Editing a minibinder against an archaeal muconolactone isomerase domain

An aspartate, the only one at the site, sat on a helix of the target beside a hydrophobic patch of methionines, leucines and prolines. The target was a muconolactone isomerase domain-containing protein from Archaea, and its partner was a 64-residue minibinder.

Target sequence: MLYLVIDRVRINFEPTDVSLAQLKMLAQTFKMYEDYKAAGKLKAAYAFADTPGGISIWDVENNEELQRILFLLPSMPFMEREVKPLTSMESVNSIVHELTEIVKSMPSKPSV

Starting binder sequence: MATFEDLQEVSKNPPVAPAFQPMLSEYMQNGDDDPEALYQEFKASLSEEDKAKFEILYRYFFED

The predicted pose of the binder on its target:
């Protein structure tokens, strides 16, 4: 199953508030990302060009596996996170086809 | 020391290792804390099974 994860650093992330410990744990988060990419579970990761944070796309078995991975990330305590489940464009196309057939069958719609 | 396979094995059981996230939060909030001292402090009250899991997580994230 595919998931989009959006991570943003908390609003008060100022240079005077950044510790060496926080930077070290961010680096370990990136090490964990490389390991999951090699295992085929992290499909993509991109940083925001203008602000601290980024997105990642995960292909994992279920919600529980995603939760276990994300809760292990050392960056979790200072990130705001949003998770969005994804579906395939094939699934969307199938829905559009079904809706098209329904609309074609409606009594007020002219047939060609 | 600790491998990615070790990490995956210990992460299979919810919840994620007791005390590990609280220890990380303390370490990152205080900046000057000795990670080994925090590790021993947070490990002290865990069961032997949870200590083993906690040790693997610590080694993966804190040891080169």
């Amino acid at each position: 199953m595919l998931y989009l994860v959006i991570d943003r650093v908390r609003i008060n992330f100022e240079p005077t508030d950044v510790s060496l410990a926080q930077l070290k744990m961010l680096a370990q988060t990136f090490k964990m990302y490389e390991d999951y990419k090699a295992a085929g579970k992290l499909k993509a990761a991109y940083a925001f060009a203008d602000t601290p944070g980024g997105i990642s796309i995960w292909d994992v078995e279920n919600n529980e596996e995603l939760q276990r991975i994300l809760f292990l990330l050392p960056s979790m305590p200072f990130m705001e996170r949003e998770v969005k489940p994804l579906t395939s464009m094939e699934s969307v196309n199938s829905i559009v086809h079904e809706l098209t057939e329904i609309v074609k069958s409606m009594p007020s719609k002219p047939s060609v | 020391m600790a491998t990615f396979e070790d990490l995956q094995e210990v992460s299979k059981n919810p919840p994620v290792a007791p005390a590990f996230q609280p220890m990380l939060s303390e370490y990152m909030q205080n900046g000057d804390d000795d990670p080994e001292a925090l590790y021993q402090e947070f490990k002290a009250s865990l069961s032997e099974e949870d200590k083993a899991k906690f040790e693997i997580l610590y080694r993966y994230f804190f040891e080169d």

Every structure and every effect on binding here was computed by a predictive model, not measured.

At the start, the binder's helix 1 lay against target M32, D35, Y36, A39, R68 and L72. Helix 2 covered target residues around P74 and Q22, and helix 4 reached from target M25 to D35. Each variant was made from the best design so far, called the incumbent, and compared with it.

The first variant carried P14Q, in binder helix 2, where the proline rested against target R68. Predicted binding was essentially unchanged, and the starting design remained the incumbent. The glutamine also lay against R68, while binder Y60 lost its packing against target K31. The contact with the arginine apparently did not require a proline ring.

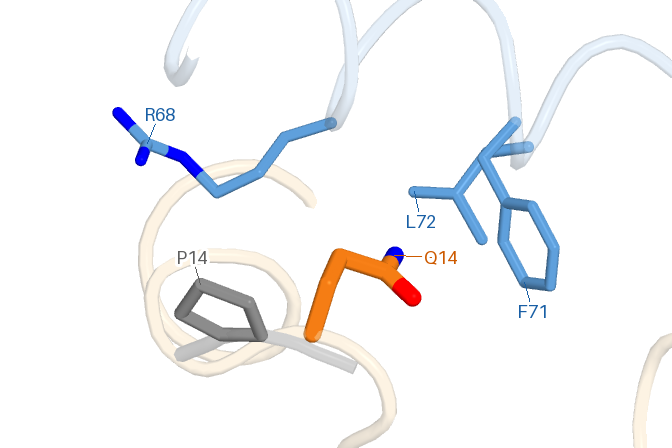
P14Q near target R68, F71 and L72, with the old side chain in gray, the new one in orange and target residues in blue. Dashes in these pictures mark polar contacts in a single prediction; only those that persist from model to model count as bonds in the text.

Y60I and F62A changed two aromatic residues in helix 4. Binder Y60 had hydrogen-bonded to target D35 and met K31 through packing and a backbone hydrogen bond, while binder F62 touched target M25. The pair was predicted to diminish binding and was dropped. The model could not place this binder with confidence. Removing two rings and a hydroxyl plausibly cost it both surface and a polar anchor, though neither edit could be blamed alone.

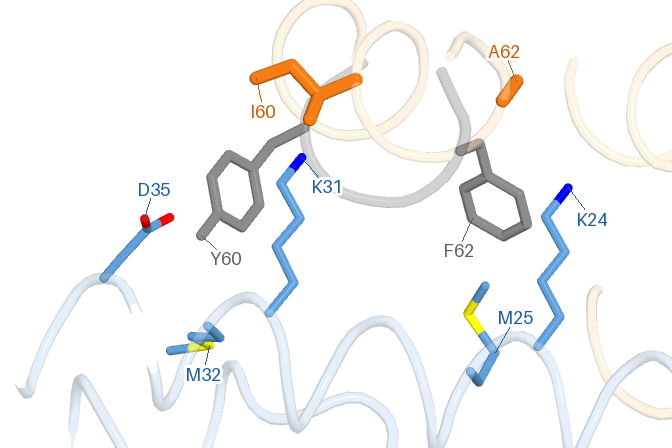
Y60I and F62A, laid onto the earlier design's pose, with target K24, M25, K31, M32 and D35.

Next, V16Q replaced a helix 2 valine that touched target L72, and Y60M replaced the tyrosine bonded to target D35. This variant was inferior by the score, and its position on the target was uncertain. Methionine cannot donate the tyrosine's hydrogen bond, and glutamine is a polar neighbour for a leucine, so either edit may have contributed.

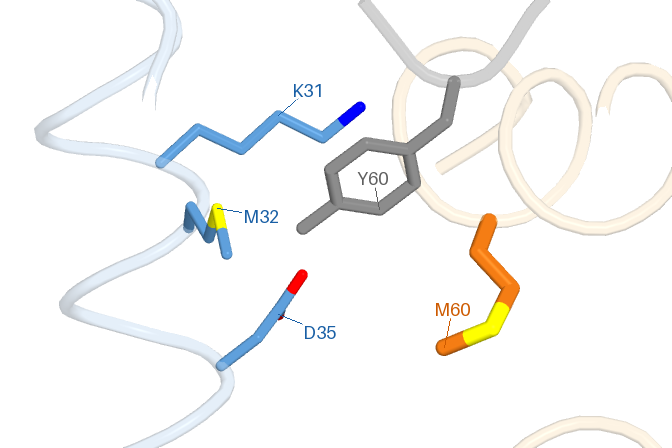
Y60M, laid onto the earlier design's pose, with target K31, M32 and D35.

N13S altered a binder loop residue that grazed target R68, and F62E replaced the ring lying on target M25. The complex was predicted to be about as stable as before, so neither edit was kept. The serine made no lasting contact, but the glutamate formed a salt bridge with target K24. Binder L24 also gained target M25 and P77, and binder D32 hydrogen-bonded to the backbone of target L20. These gains may have offset the missing ring.

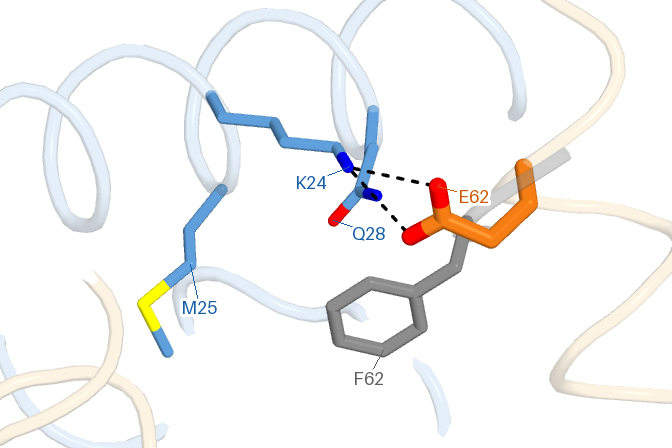
F62E with target K24, M25 and Q28.

In helix 1, binder F4 lay across target D35, Y36 and A39. F4Q was tried with E63D, at a loop position that only brushed target K31. Together they were predicted to destabilize the complex. No reliable pose emerged. Trading a packed ring for a polar amide seemed the likelier cause, although the two edits were not separated.

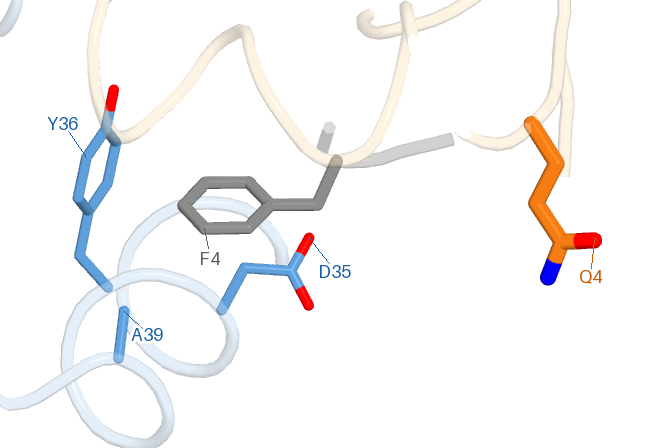
F4Q, laid onto the earlier design's pose, with target D35, Y36 and A39.

F4M, on its own, replaced the same ring over target D35, Y36 and A39. By the score it was level with the incumbent, which stayed. The methionine held D35 and Y36 but not A39. Binder Y60 shifted its packing from target K31 to M32, and binder P14 left target R68. A long, flexible, nonpolar chain could apparently stand in for the ring in this design.

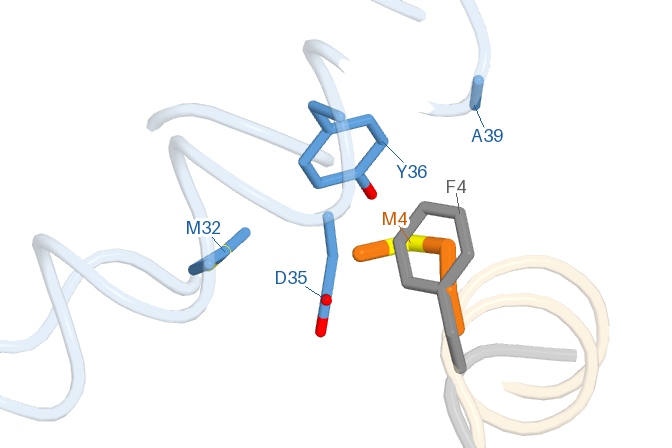
F4M with target M32, D35, Y36 and A39.

K12E reversed the charge of a helix 1 residue in slight contact with target R68, while L24T shortened a helix 2 leucine that sat on target P74. The model predicted diminished binding and did not settle on a pose. A smaller, more polar threonine might cover the proline poorly, but the charge reversal could also have mattered.

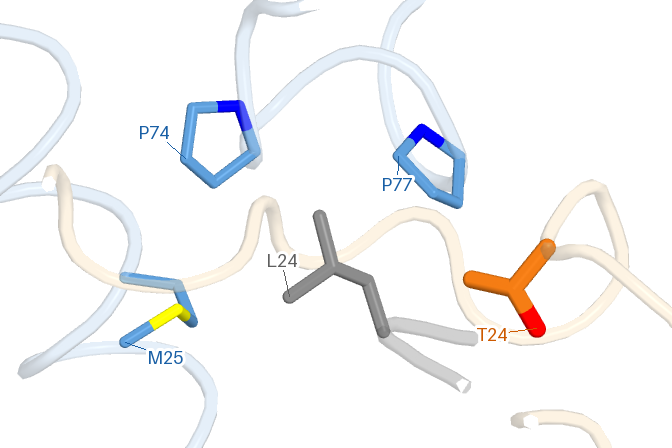
L24T, laid onto the earlier design's pose, with target M25, P74 and P77.

G31I added a side chain to a binder loop that skimmed target S19 and A21. It came with Y60T, at the tyrosine that engaged target K31 and D35. The result was inferior by the score, with no dependable placement. Threonine has a hydroxyl but was probably too short to reach the aspartate, and the loop may also have needed glycine's flexibility.

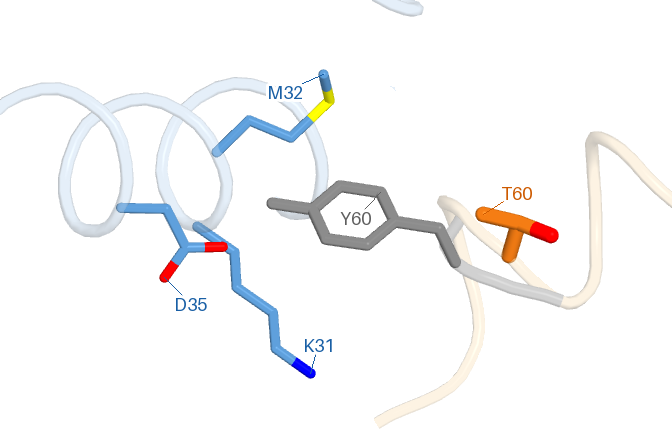
Y60T with target K31, M32 and D35.

L7F enlarged a helix 1 leucine that touched target M32 and L72, and F61Y added a hydroxyl to a helix 4 ring lying against target Q28, M32 and P74. The pair was predicted to boost binding greatly, and this variant became the incumbent. Binder F7 kept the leucine's partners. Binder Y61 stayed on M32 and P74 and added a hydrogen bond to the backbone of target L72.

Nearby, binder Y60 gained packing on target M32 and a backbone hydrogen bond to Q28. Some contacts lapsed: binder F4 with target A39, binder L57 with target L72, and the hydrogen bond from binder Q21 to target F71. Satisfying a backbone group amid nonpolar residues was a plausible source of the gain, but so was fuller packing by F7.

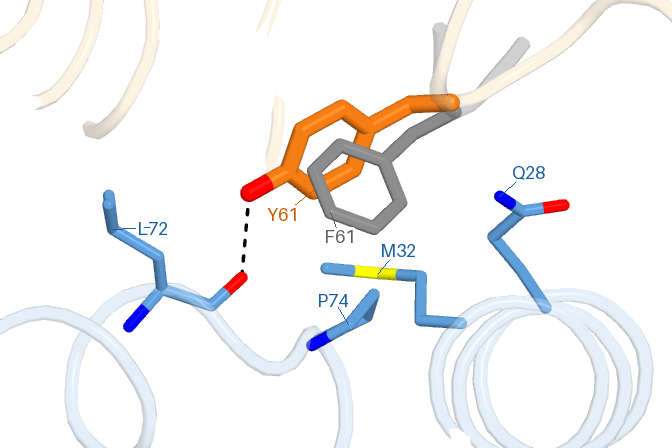
F61Y with target Q28, M32, L72 and P74.

On this new incumbent, F4Y added a hydroxyl to the ring on target D35 and Y36, and Y27F removed one from a helix 2 ring on target A21 and M25. The variant was far inferior by the score. Its pose was too uncertain to explain why. The added hydroxyl may have lacked room, or the removed one may have had a role that the contacts did not reveal.

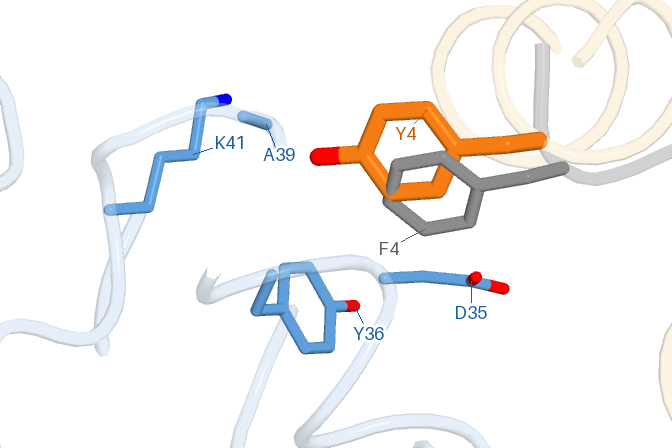
F4Y with target D35, Y36, A39 and K41.

Binder Q8, in helix 1, made only glancing contact with target Y36 and K41. Q8W was combined with Y27I, at the tyrosine on target A21 and M25. These edits were predicted to destabilize the complex. The tryptophan spread over target Y36, K41, E65, R68 and I69, whereas the isoleucine had no consistent partner. The loss at position 27 may have outweighed the new surface, or covering charged residues with a large ring may itself have been costly.

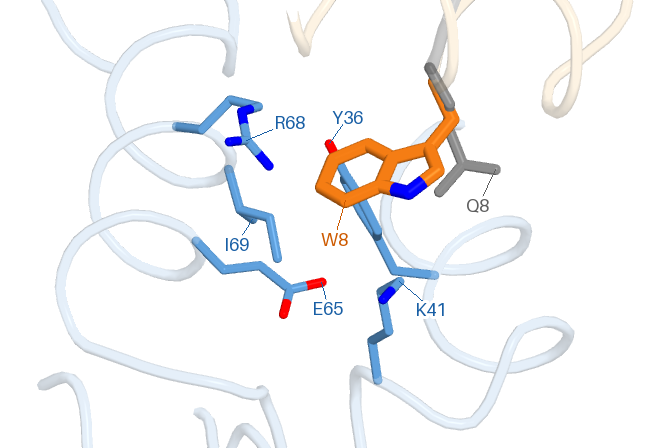
Q8W with target Y36, K41, E65, R68 and I69.

Q8E alone put a negative charge at that position on the edge of target Y36 and K41. It proved superior by the score and was carried forward with L7F and F61Y. The glutamate formed a salt bridge with K41, and binder Q21 gained packing against target F71. Attraction to the lysine presumably outweighed repulsion from target E65, which also lay close.

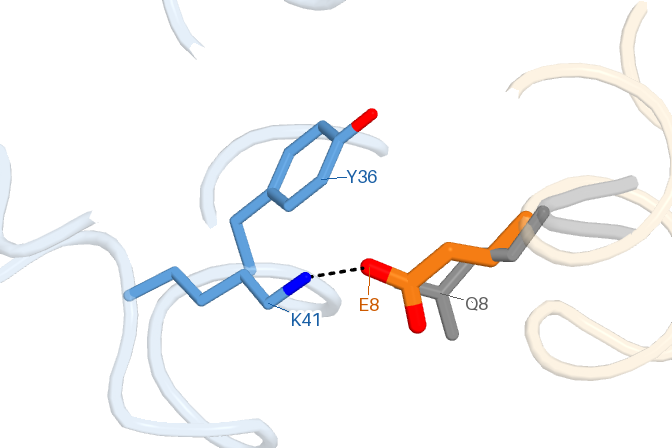
Q8E with target Y36 and K41.

F4L replaced the ring that in this incumbent touched target D35, Y36 and A39, while Q29N shortened a helix 2 residue with no regular target contact. Binding was predicted to diminish sharply. The leucine kept D35 and Y36 but missed A39, and the asparagine remained unengaged. Binder E8 gained contact with target Y36, but binder Q21 lost its packing on target F71, binder M28 its backbone hydrogen bond to target Q22, and binder Y61 its packing on target M32. Such scattered losses suggested that the binder had shifted.

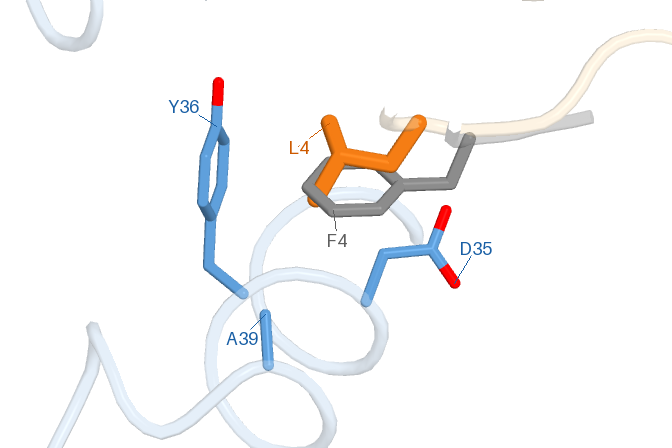
F4L with target D35, Y36 and A39.

F7L restored the original leucine over target M32 and L72. With it came M28K, at a helix 2 methionine that nestled among target Q22, M25 and F78 and made a backbone hydrogen bond to Q22. The pair was predicted to destabilize the complex severely, and no trustworthy pose was found. A charge in that largely nonpolar pocket was a likely burden, so the variant did not reveal how much F7 alone was worth.

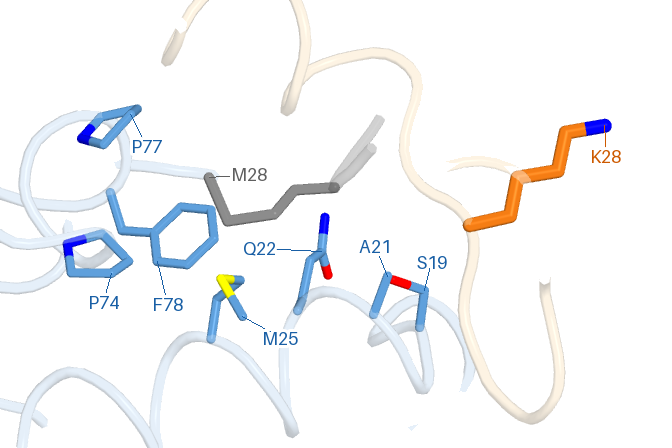
M28K, laid onto the earlier design's pose, with target residues including Q22, M25, P74 and F78.

P18Q in helix 2 and D64N at the binder's C-terminus changed two residues that had no persistent contact with the target. They were predicted to boost binding, and both joined the incumbent. Binder Q18 just reached target F71, and binder N64 lay against target K31. Binder Q21 gained a hydrogen bond to the backbone of target L73, and binder L24 and Y61 gained target P74 and Q28, respectively, although binder M28 lost its bond to target Q22. Replacing the proline may have let helix 2 settle closer, but the new terminal contact could equally have helped.

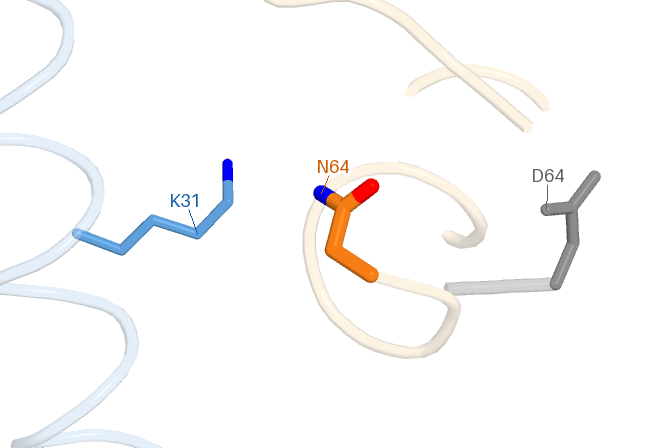
D64N with target K31, the old binder laid onto the new pose.

F4L was then tried alone, again replacing the ring on target D35, Y36 and A39. By the score it was far inferior. The leucine reached only D35 and Y36. Binder F7 and S11 gained target L72 and binder K12 gained target R68, but binder A17 left L72, and binder Q21 lost its packing on target F71 and its bond to L73. Methionine had also missed A39, without penalty, so that gap alone did not explain the result. Branched leucine may have fitted less well, or the intervening edits may have made the position less tolerant.

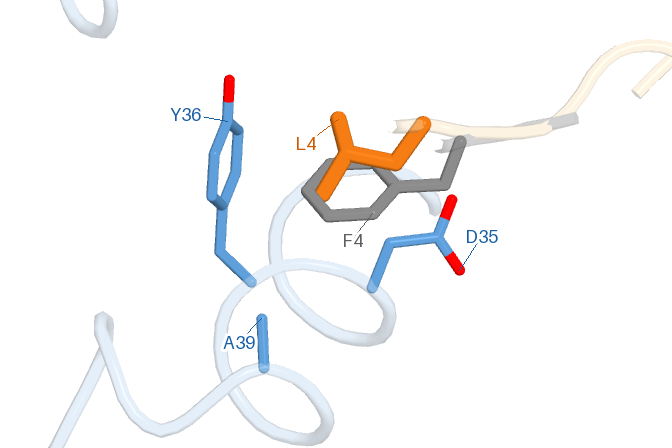
F4L with target D35, Y36 and A39.

Y60H changed the tyrosine that now rested on target M32, hydrogen-bonded to D35 and made a backbone hydrogen bond to Q28. This single edit was predicted to diminish binding greatly, leaving the binder without a credible placement. Histidine can form hydrogen bonds, but it is shorter and more polar, and probably could not both cover the methionine and reach the aspartate.

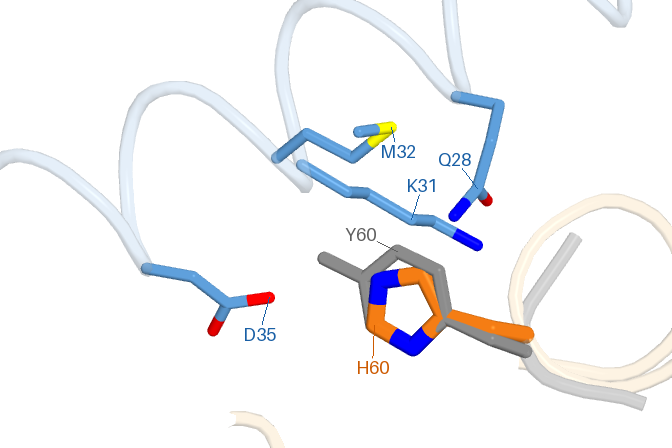
Y60H with target Q28, K31, M32 and D35.

Y61W enlarged the neighbouring ring, which touched target Q28, M32 and P74 and bonded to the backbone of L72. The model predicted a strongly destabilized complex. The tryptophan kept that bond and P74, but traded Q28 and M32 for target M25. Binder Q21 lost its bonds to the target backbone and binder L24 left P74, while binder K12 and N64 made new contacts with target R68 and K31, respectively. The bulkier ring probably pushed helix 2 out of place.

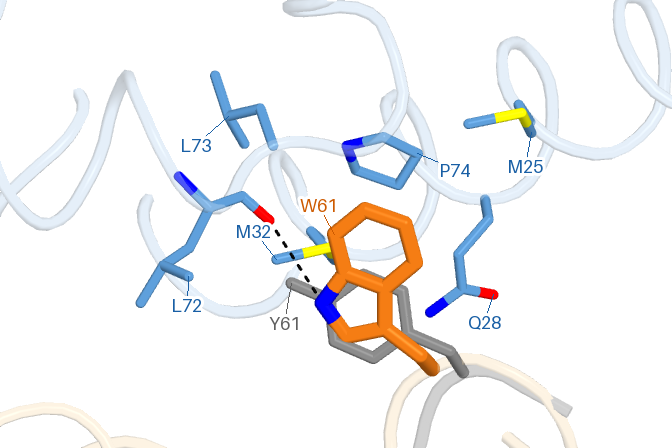
Y61W with target M25, Q28, M32, L72, L73 and P74.

Y60F removed the hydroxyl bonded to target D35, and Y61R replaced the ring lying on target Q28, M32 and P74 and bonded to L72. The variant was much inferior by the score and could not be positioned reliably. The lost hydrogen bond and a charge against nonpolar residues were both reasonable explanations.

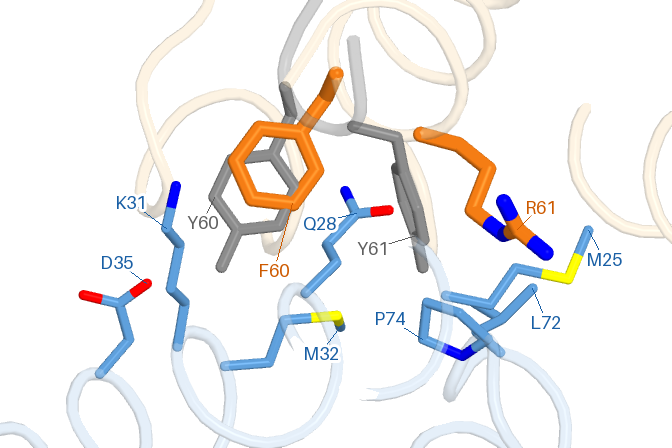
Y60F and Y61R with target residues including Q28, M32, D35, L72 and P74.

The best design overall carried L7F, Q8E, P18Q, F61Y and D64N. It was far superior to the start by the score, and its interface was predicted with confidence.

Final binder sequence: MATFEDFEEVSKNPPVAQAFQPMLSEYMQNGDDDPEALYQEFKASLSEEDKAKFEILYRYYFEN

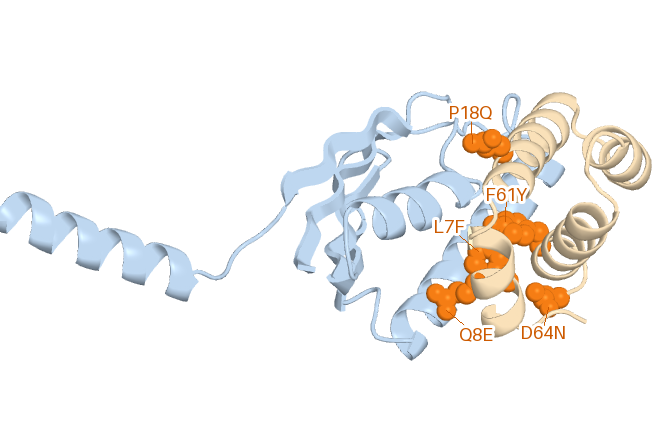
The whole final complex, with the target in pale blue, the binder in pale orange and the side chains that differ from the start as orange spheres.

Against this target, the predictions favored an aromatic cluster around target M32, secured by hydrogen bonds. Tyrosine at binder position 60 reached target D35, tyrosine at 61 reached the backbone of target L72, and phenylalanine at 7 completed the group, although the edits at 7 and 61 earned their gain jointly. Binder position 4 was suited by phenylalanine over target D35, Y36 and A39, with methionine tolerated in the starting design. At the rim, the predictions favored glutamate at binder position 8, facing target K41, and, as a pair, glutamine at 18 with asparagine at 64.

Helix 2 supplied most of the remaining interface. Binder Q21 bonded to the backbone of target F71 and L73, while binder L24, Y27 and M28 laid nonpolar surface over target A21, M25, P74 and F78. Variants that changed those three nonpolar residues fared worse, though always with a second edit present. The clearest things to avoid, each shown by a single edit, were leucine at binder position 4, histidine at 60 and tryptophan at 61. At these positions, the predictions favored a particular size and shape, and a chemically similar side chain was not enough.